# Substitutions in an antibody Fv modelled against RsfS

The starting design was an antibody Fv placed against the bacterial ribosomal silencing factor RsfS. All structures and effects described here came from computation, not from experiment. Residues are numbered sequentially along each chain.

Target: MMQAQALLDLVKGTLLDSKGRDVHVLDVQKLTDITDFMVIVSGTSNVHIRSMTEKLVEAMHKQNLRPMGVEGTDPGDWVLIDCGDVVVHLMRPQTRDFYSLEKLWYSGKASDVLNV

Starting design: VH: DVQLQESGPSLVKPSQTLSLTCSVTGDSVASNAWSWIRKFPGNRLEYMGYVFIGSFYGYNPSLKSRISITRDTSKNQYYLDLNSVTTEDTATYYCANALGEYWGQGTLVTVSA VL: DIVLTQSPATLSVTPGNSVSLSCRASQSVDSALHWYQQKSHESPRLLIKAASELVSGIPSRFSGSGSGTDFTLSINSVETEDFGMYFCQQSDALPFTFGGGTKLEIK

Predicted structure:
């Protein structure tokens, strides 16, 4: 069994290696019982988002892990991957700005921002 | 302009389920996190919980066994269900977005035999 | 649960004077502390978010400061429309608790 931090590191590494943009990690452990971390990343196209999704699922399989769910691969402008202790949102920049997911938890909280 | 409006019964009997609806206009229920807050007699505010996308939610631990907050994006509404109410659940109930930028007018719910 | 203790419980002030309201958290909430005003028969109104960010449309006589456990809402030159209840709320950890409130009233 992979601990939440190790899973988070796998996700972060895979997204960065796949040229994900503006990777933003939110620690939600104190905000919900559903998951420990939310990761938000931008892709440059729907194809890029689908490619990152595939790479992440492959990286998990190599660790003998499977996502609990993958949603939104068609049309692919917003994909959600439920990895259990980590939930990943892969989004086009306009979709990410419109929904403002980061703002919900950033009012006064520390966060990690990773750039490619 | 984003507007929220609570609707539901003003009187509920003990042991029943309190069910409220928040109707949202000017924003999509899918694009925000949405909360229920209540104010007891004596001006005490209690955060009840929120619902968000991807079946993501967070509940006040003191209510966790009795509360459910859900949404319906096709109706642009979200809901509060509070089971097994007692007179201690008498309060004014507010819907609001999680950041507290938009609030409904509040609805008084009385729990009485 | 994170307890927010507001003081004083009641603050009497003559319009035109300045006041400060205190909110103290039982553990650090970083800057995830917000201030609301609630007048009789109205919904709460967000004034300050994230300890010090003035919300659009709120008069500049309101300001917030602090981080960690000690927070202050300041009102420069109180106006008659400012009388009412003031609550702090933290969003660092569920449940997102509120303080017990400070009543601002005319002296």

In CDR-H2, heavy Phe52 lay against target Leu101, Leu104 and Trp105, while heavy Phe56 covered a patch including target Val28, Ile34 and Met38. CDR-L3 met the target loop at Lys30 and Leu31, and light Asp92 formed salt bridges with target Lys30 and Lys109. Each round modified the best design so far, termed the template.

## Round 1

Heavy Ile53Val and Tyr57His were combined with light Ser91Phe and Ala93Thr. The modelled interface improved, and this variant became the template.

Heavy Val53 still packed on target Trp78, heavy His57 kept the backbone hydrogen bond to target Thr32, and light Thr93 stayed against target Lys30. Light Phe91 added only a glancing contact with target Tyr106. These small shifts did not explain the gain.

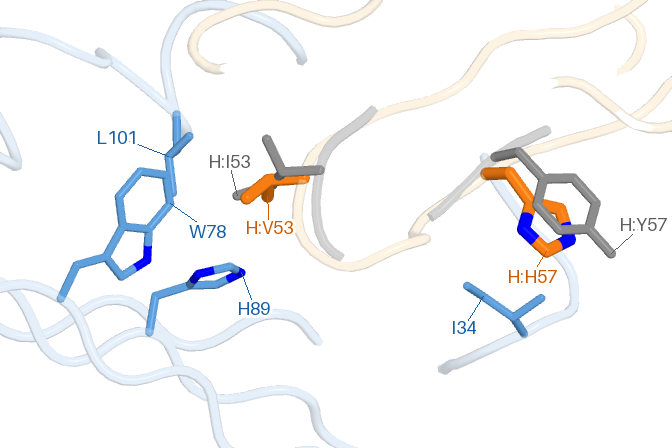
Heavy Ile53Val and Tyr57His near target Ile34, Trp78, His89 and Leu101, with old side chains gray, new ones orange and target residues blue. Only one of the repeated predictions is pictured each time, with dashes for its possible hydrogen bonds; the text counts only contacts that most of the models share.

## Round 2

Heavy Ala98Val and Leu99Ile left predicted affinity about the same, and the template was retained.

Heavy position 98 made no steady target contact in either form. Heavy Leu99 had packed on target Leu104, whereas isoleucine only grazed Leu104 and Lys103, a loosening with no evident cost.

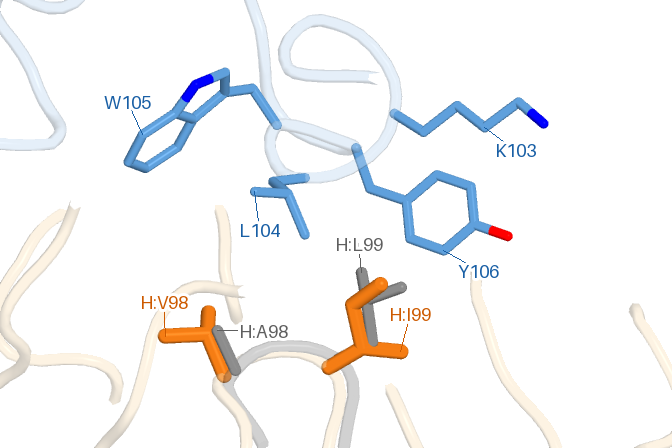
Heavy Leu99Ile and Ala98Val beside target Lys103, Leu104, Trp105 and Tyr106.

## Round 3

With heavy Ser31Arg and Leu99Phe, predicted affinity was much higher, and both were carried forward.

Heavy Ser31 had packed only on target Tyr99. Arginine kept that contact, lay against target Trp78 and formed a salt bridge with target Asp77, a setting suited to a long, cationic side chain. Heavy Phe99 remained on target Leu104, and light Ser31 and Ala32 gained backbone hydrogen bonds to target Gly108. The arginine contacts offered a plausible explanation, but neither substitution was tested alone.

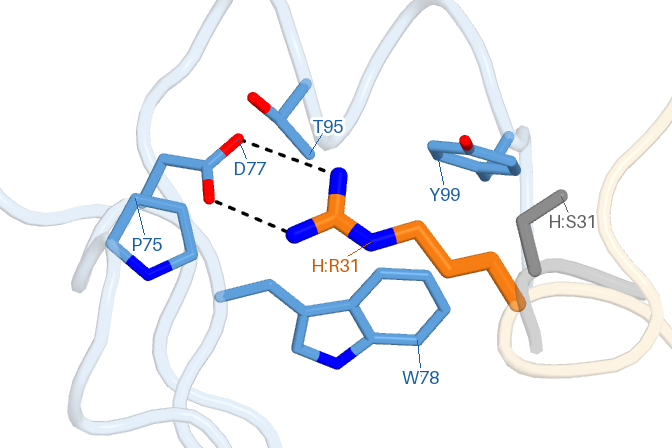
Heavy Ser31Arg near target Asp77, Trp78 and Tyr99, with the old binder laid onto the new pose.

## Round 4

Heavy Arg31Glu and Ala33Gly were strongly disfavored by the calculation.

Glutamate lost the salt bridge to target Asp77 and merely brushed target Asp97 and Phe98, as might be expected of an acid near other acids. Glycine removed the methyl group that now rested on target Trp105. The light chain's bonds to target Gly108 also disappeared.

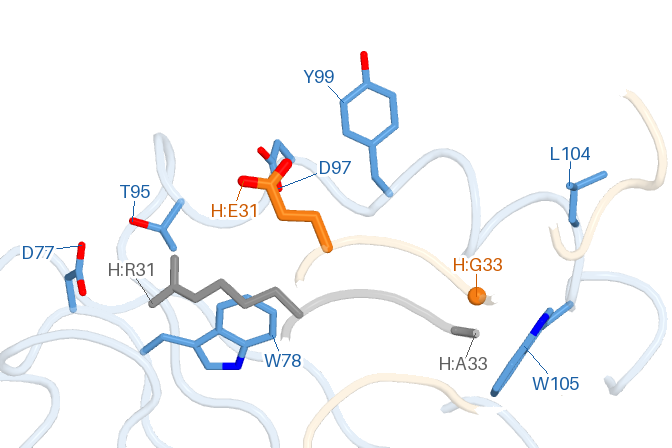
Heavy Arg31Glu and Ala33Gly with target Asp77, Trp78, Asp97, Tyr99 and Trp105.

## Round 5

Heavy Arg31Leu and Gly54Asp were introduced with light Phe91Trp and Thr93Tyr. The modelled interface deteriorated sharply.

Heavy Leu31 packed on target Phe98 and Tyr99 but could not pair with Asp77. Heavy Asp54 put a charge against hydrophobic target Leu80. Light Trp91 lost the backbone hydrogen bond that Phe91 had by now made to target Lys109, while light Tyr93 stayed on target Lys30. A regained salt bridge between light Asp92 and target Lys109 evidently did not compensate.

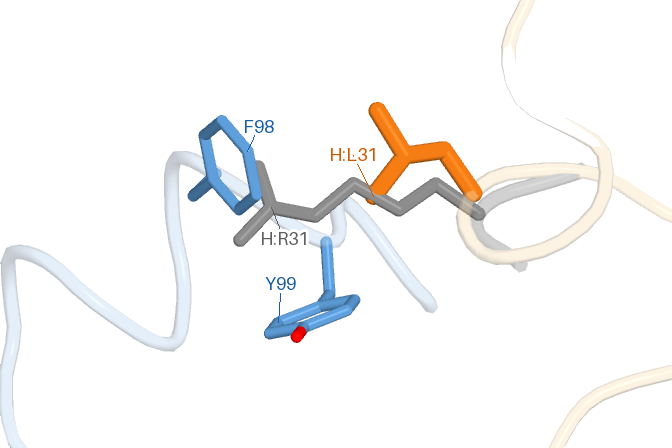
Heavy Arg31Leu beside target Phe98 and Tyr99, with the old binder laid onto the new pose.

## Round 6

A variant carrying heavy Asn32Pro, Tyr50Lys, Phe52Trp and Phe56Tyr was far less likely to bind, by the model.

It could not be placed reliably, so its contacts were unknown. In the template, all three aromatic residues packed on target Trp105, and heavy Asn32 on target Tyr99. Added charge, bulk or polarity may have disrupted this hydrophobic cluster.

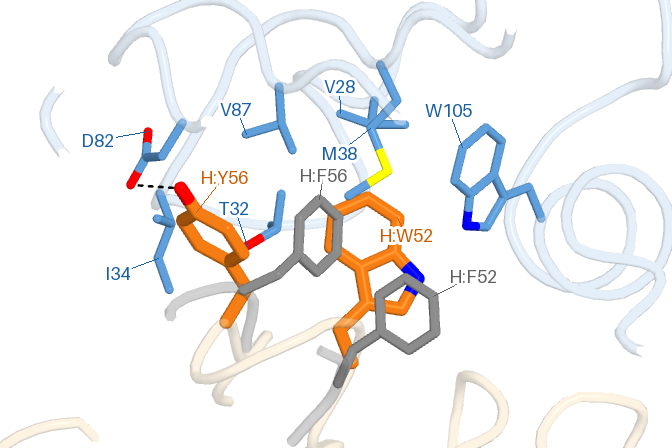
Heavy Phe56Tyr and Phe52Trp with target Val28, Ile34, Met38 and Trp105.

## Round 7

Heavy Gly54Asp, together with light Ser31Asp, Phe91Asp and Asp92Leu, was predicted to be very harmful.

Heavy Asp54 sat near the like charge of target Glu71. Light Asp31 lost hold of target Gly108, and light Leu92 gave up the salt bridge to target Lys30. Light positions 91 and 92 exchanged their backbone bonds to target Lys109 for contacts with target Ser107, apparently a poor trade.

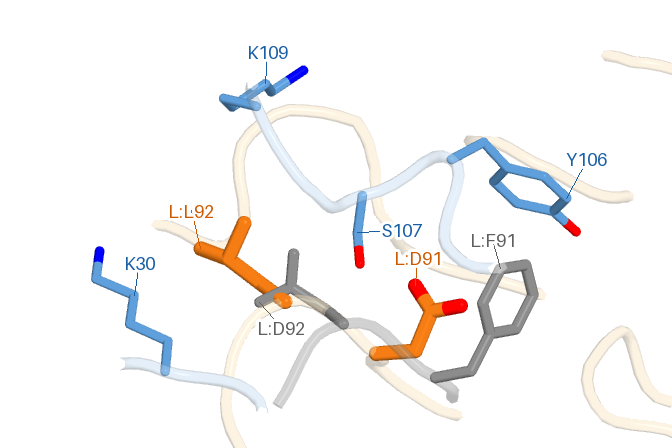
Light Asp92Leu and Phe91Asp near target Lys30, Tyr106, Ser107 and Lys109.

## Round 8

Light Leu94Phe, made alone, was predicted to be helpful and entered the template.

Like leucine, phenylalanine packed on target Leu31 and preserved the hydrogen bond between its backbone and that of target Lys30. The partners were unchanged, but the broader ring may have covered target Leu31 more fully.

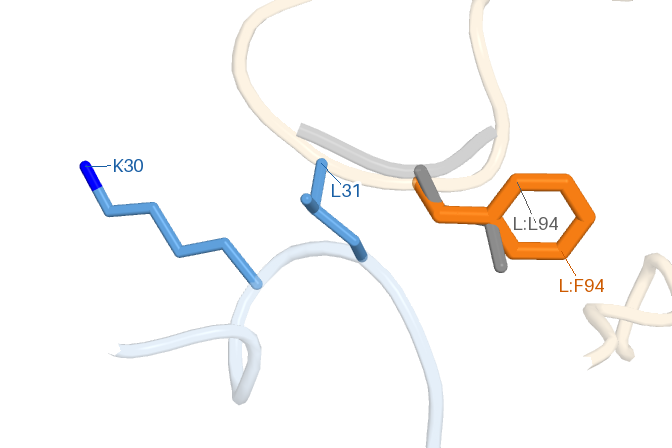
Light Leu94Phe beside target Lys30 and Leu31.

## Round 9

For heavy Ala33Val with light Asp30Trp, Thr93Asp and Phe94Glu, predicted affinity was much lower.

No dependable pose emerged. The substitutions enlarged the side chain facing target Trp105, replaced an aspartate that had contacted target Lys109 and Ala110, and brought acids toward target Lys30 and Leu31. Their separate effects could not be resolved.

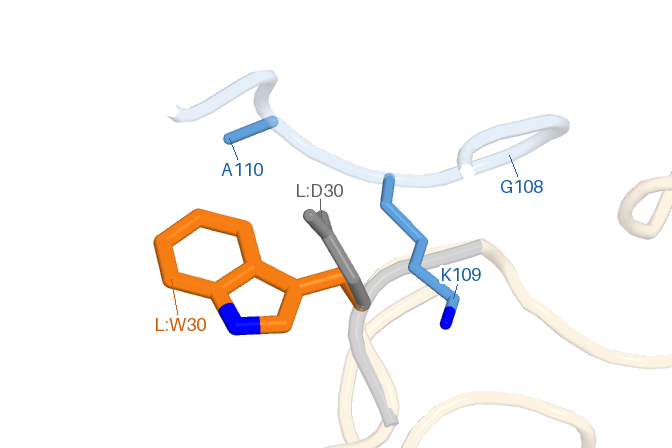
Light Asp30Trp near target Gly108, Lys109 and Ala110, with the variant laid onto the earlier design's pose.

## Round 10

The calculation heavily disfavored heavy Asn32Phe paired with light Phe94Glu.

The binding position was again uncertain. Glutamate was probably a poor cover for target Leu31, which leucine and phenylalanine had both suited, although a new ring beside target Tyr99 could also have caused crowding.

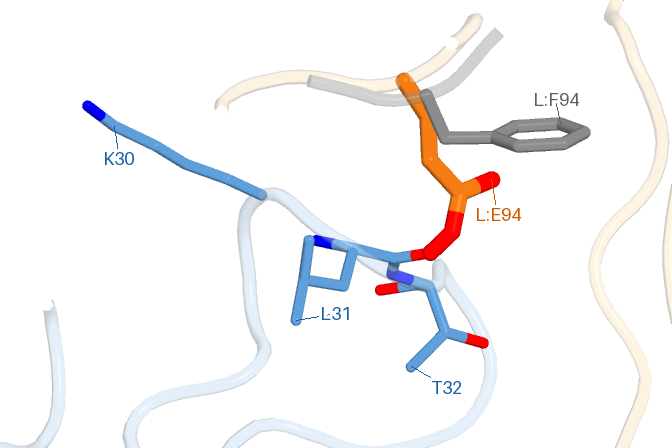
Light Phe94Glu with target Lys30, Leu31 and Thr32.

## Round 11

Heavy Ala33Asn alone made the Fv much less likely to bind, by the model.

Alanine had packed on target Trp105, whereas the asparagine variant found no convincing pose. Together with the earlier glycine and valine variants, which carried other substitutions, this suggested a tight, nonpolar space fitted to a methyl group.

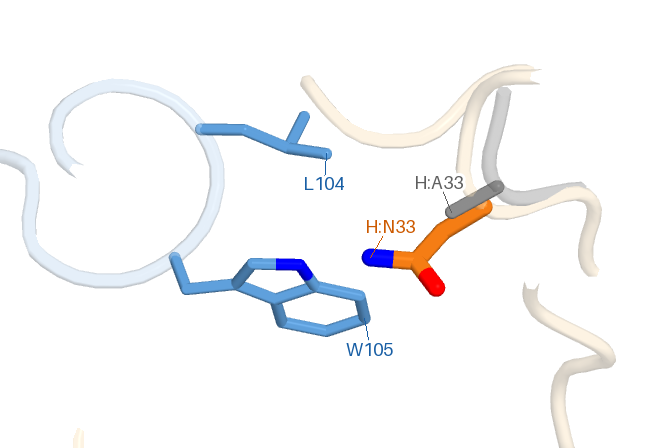
Heavy Ala33Asn near target Leu104 and Trp105, with the variant laid onto the earlier design's pose.

## Round 12

Heavy Tyr50Arg and Ser55Thr, with light Ala50Ile and Phe91Tyr, were predicted to be severely harmful.

The complex could not be modelled with confidence. Heavy Tyr50 had hydrogen-bonded to the backbone of target Leu31 while packing on Trp105, a dual role that arginine, like lysine earlier, might not fill. The other substitutions altered residues facing target Asp82 and the Ser107–Lys109 loop, so the cause remained open.

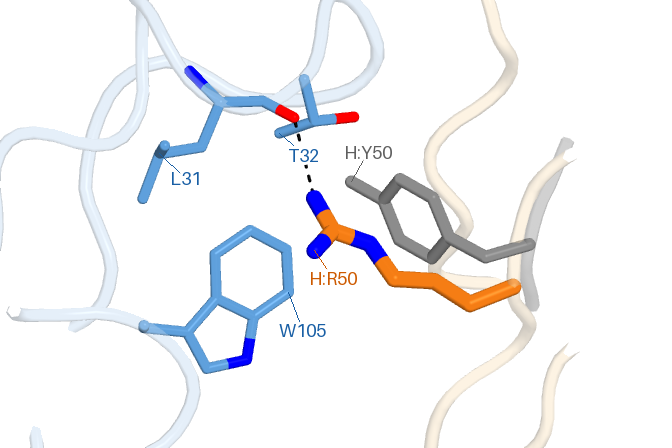
Heavy Tyr50Arg with target Leu31, Thr32 and Trp105.

## Round 13

When heavy Arg31Gly and His57Lys were combined with light Ser31Asp and Ala32Asp, the modelled interface deteriorated greatly.

Heavy Gly31 lost target Asp77 and Trp78 and scarcely reached Tyr99. Heavy Lys57 kept the backbone bond to target Thr32 but not the packing on Ile34. Both light-chain aspartates lost their bonds to target Gly108, although light Asp32 found target Ser107.

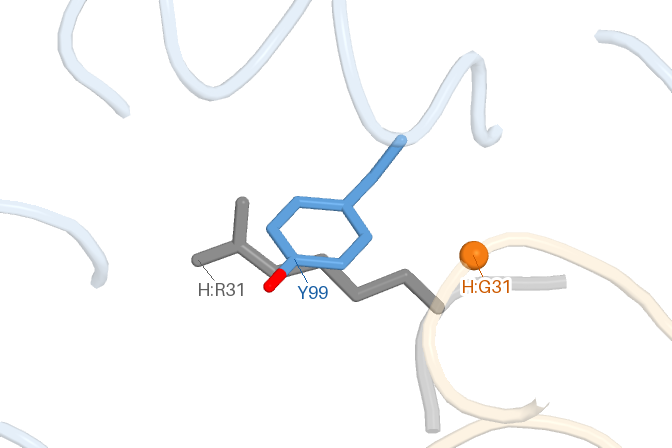
Heavy Arg31Gly beside target Tyr99, with the old binder laid onto the new pose.

## Round 14

Heavy Arg31Glu and Phe99Met plus light Phe91Asp and Asp92Tyr gave far lower predicted affinity.

No pose was trustworthy. The variant lacked the charges that had paired with target Asp77 and Lys30, as well as the heavy-chain ring that had packed on target Leu104 and Trp105. Any of these losses could have contributed.

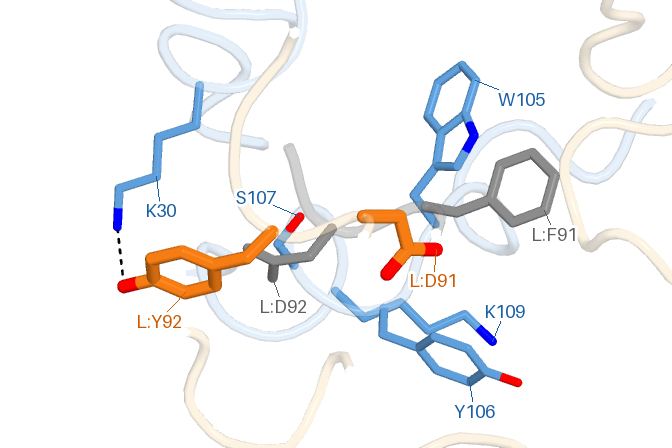
Light Asp92Tyr and Phe91Asp near target Lys30, Trp105, Tyr106, Ser107 and Lys109.

## Round 15

The single substitution heavy Val53Thr was strongly disfavored by the calculation.

Threonine still packed on target Trp78, but heavy Arg31 lost its salt bridge to target Asp77, and light Ser31 its backbone bond to target Gly108. Heavy Lys64 regained a salt bridge with target Asp33. Since threonine resembles valine in shape, its hydroxyl was the likely problem at a site that had accepted isoleucine and valine.

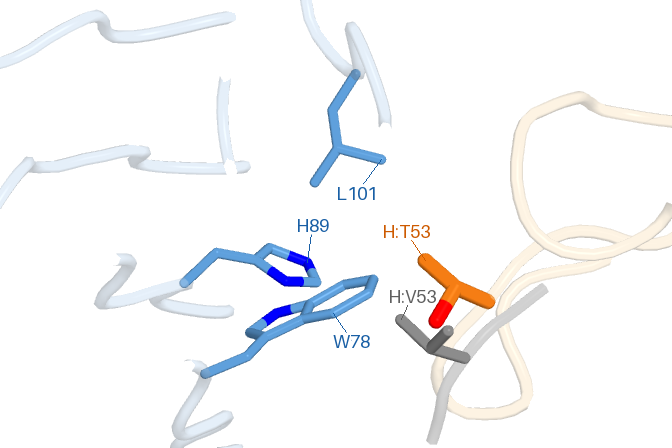
Heavy Val53Thr with target Trp78, His89 and Leu101.

## The final design and what RsfS asks of a binder

The best design was that of round 8, carrying heavy Ser31Arg, Ile53Val, Tyr57His and Leu99Phe, and light Ser91Phe, Ala93Thr and Leu94Phe. Its interface was confidently modelled, and its predicted affinity was much higher than at the start.

Final design: VH: DVQLQESGPSLVKPSQTLSLTCSVTGDSVARNAWSWIRKFPGNRLEYMGYVFVGSFHGYNPSLKSRISITRDTSKNQYYLDLNSVTTEDTATYYCANAFGEYWGQGTLVTVSA VL: DIVLTQSPATLSVTPGNSVSLSCRASQSVDSALHWYQQKSHESPRLLIKAASELVSGIPSRFSGSGSGTDFTLSINSVETEDFGMYFCQQFDTFPFTFGGGTKLEIK

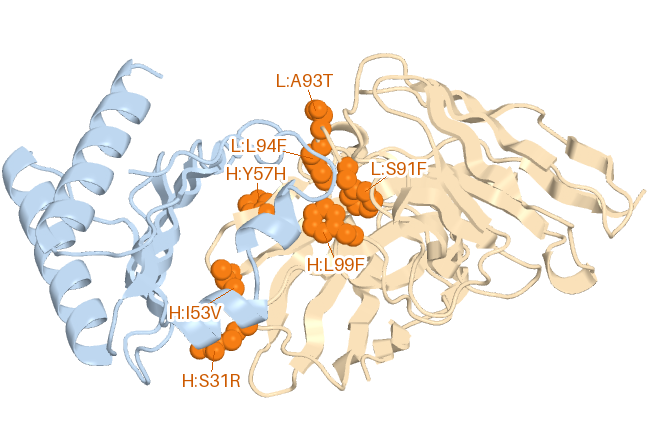
The whole final complex, with the target pale blue, the binder pale orange and side chains that differ from the start as orange spheres.

The predictions favored a hydrophobic core around target Trp105, formed by aromatic residues at heavy 50, 52, 56 and 99 and alanine at heavy 33. Beside it, they favored a nonpolar side chain at heavy 53 against target Trp78, and phenylalanine at light 94 over target Leu31. At the edges, the best design paired heavy Arg31 with target Asp77 and light Asp92 with target Lys30, while light Ser31, Ala32 and Phe91 made backbone bonds to target Gly108 and Lys109.

The clearest things to avoid, each tested alone, were polar replacements at heavy 33 and 53. Less certainly, because they came in combinations, the predictions argued against removing either salt bridge, disturbing the aromatic core, or placing acids at heavy 31 and 54 or light 31, 91 and 94.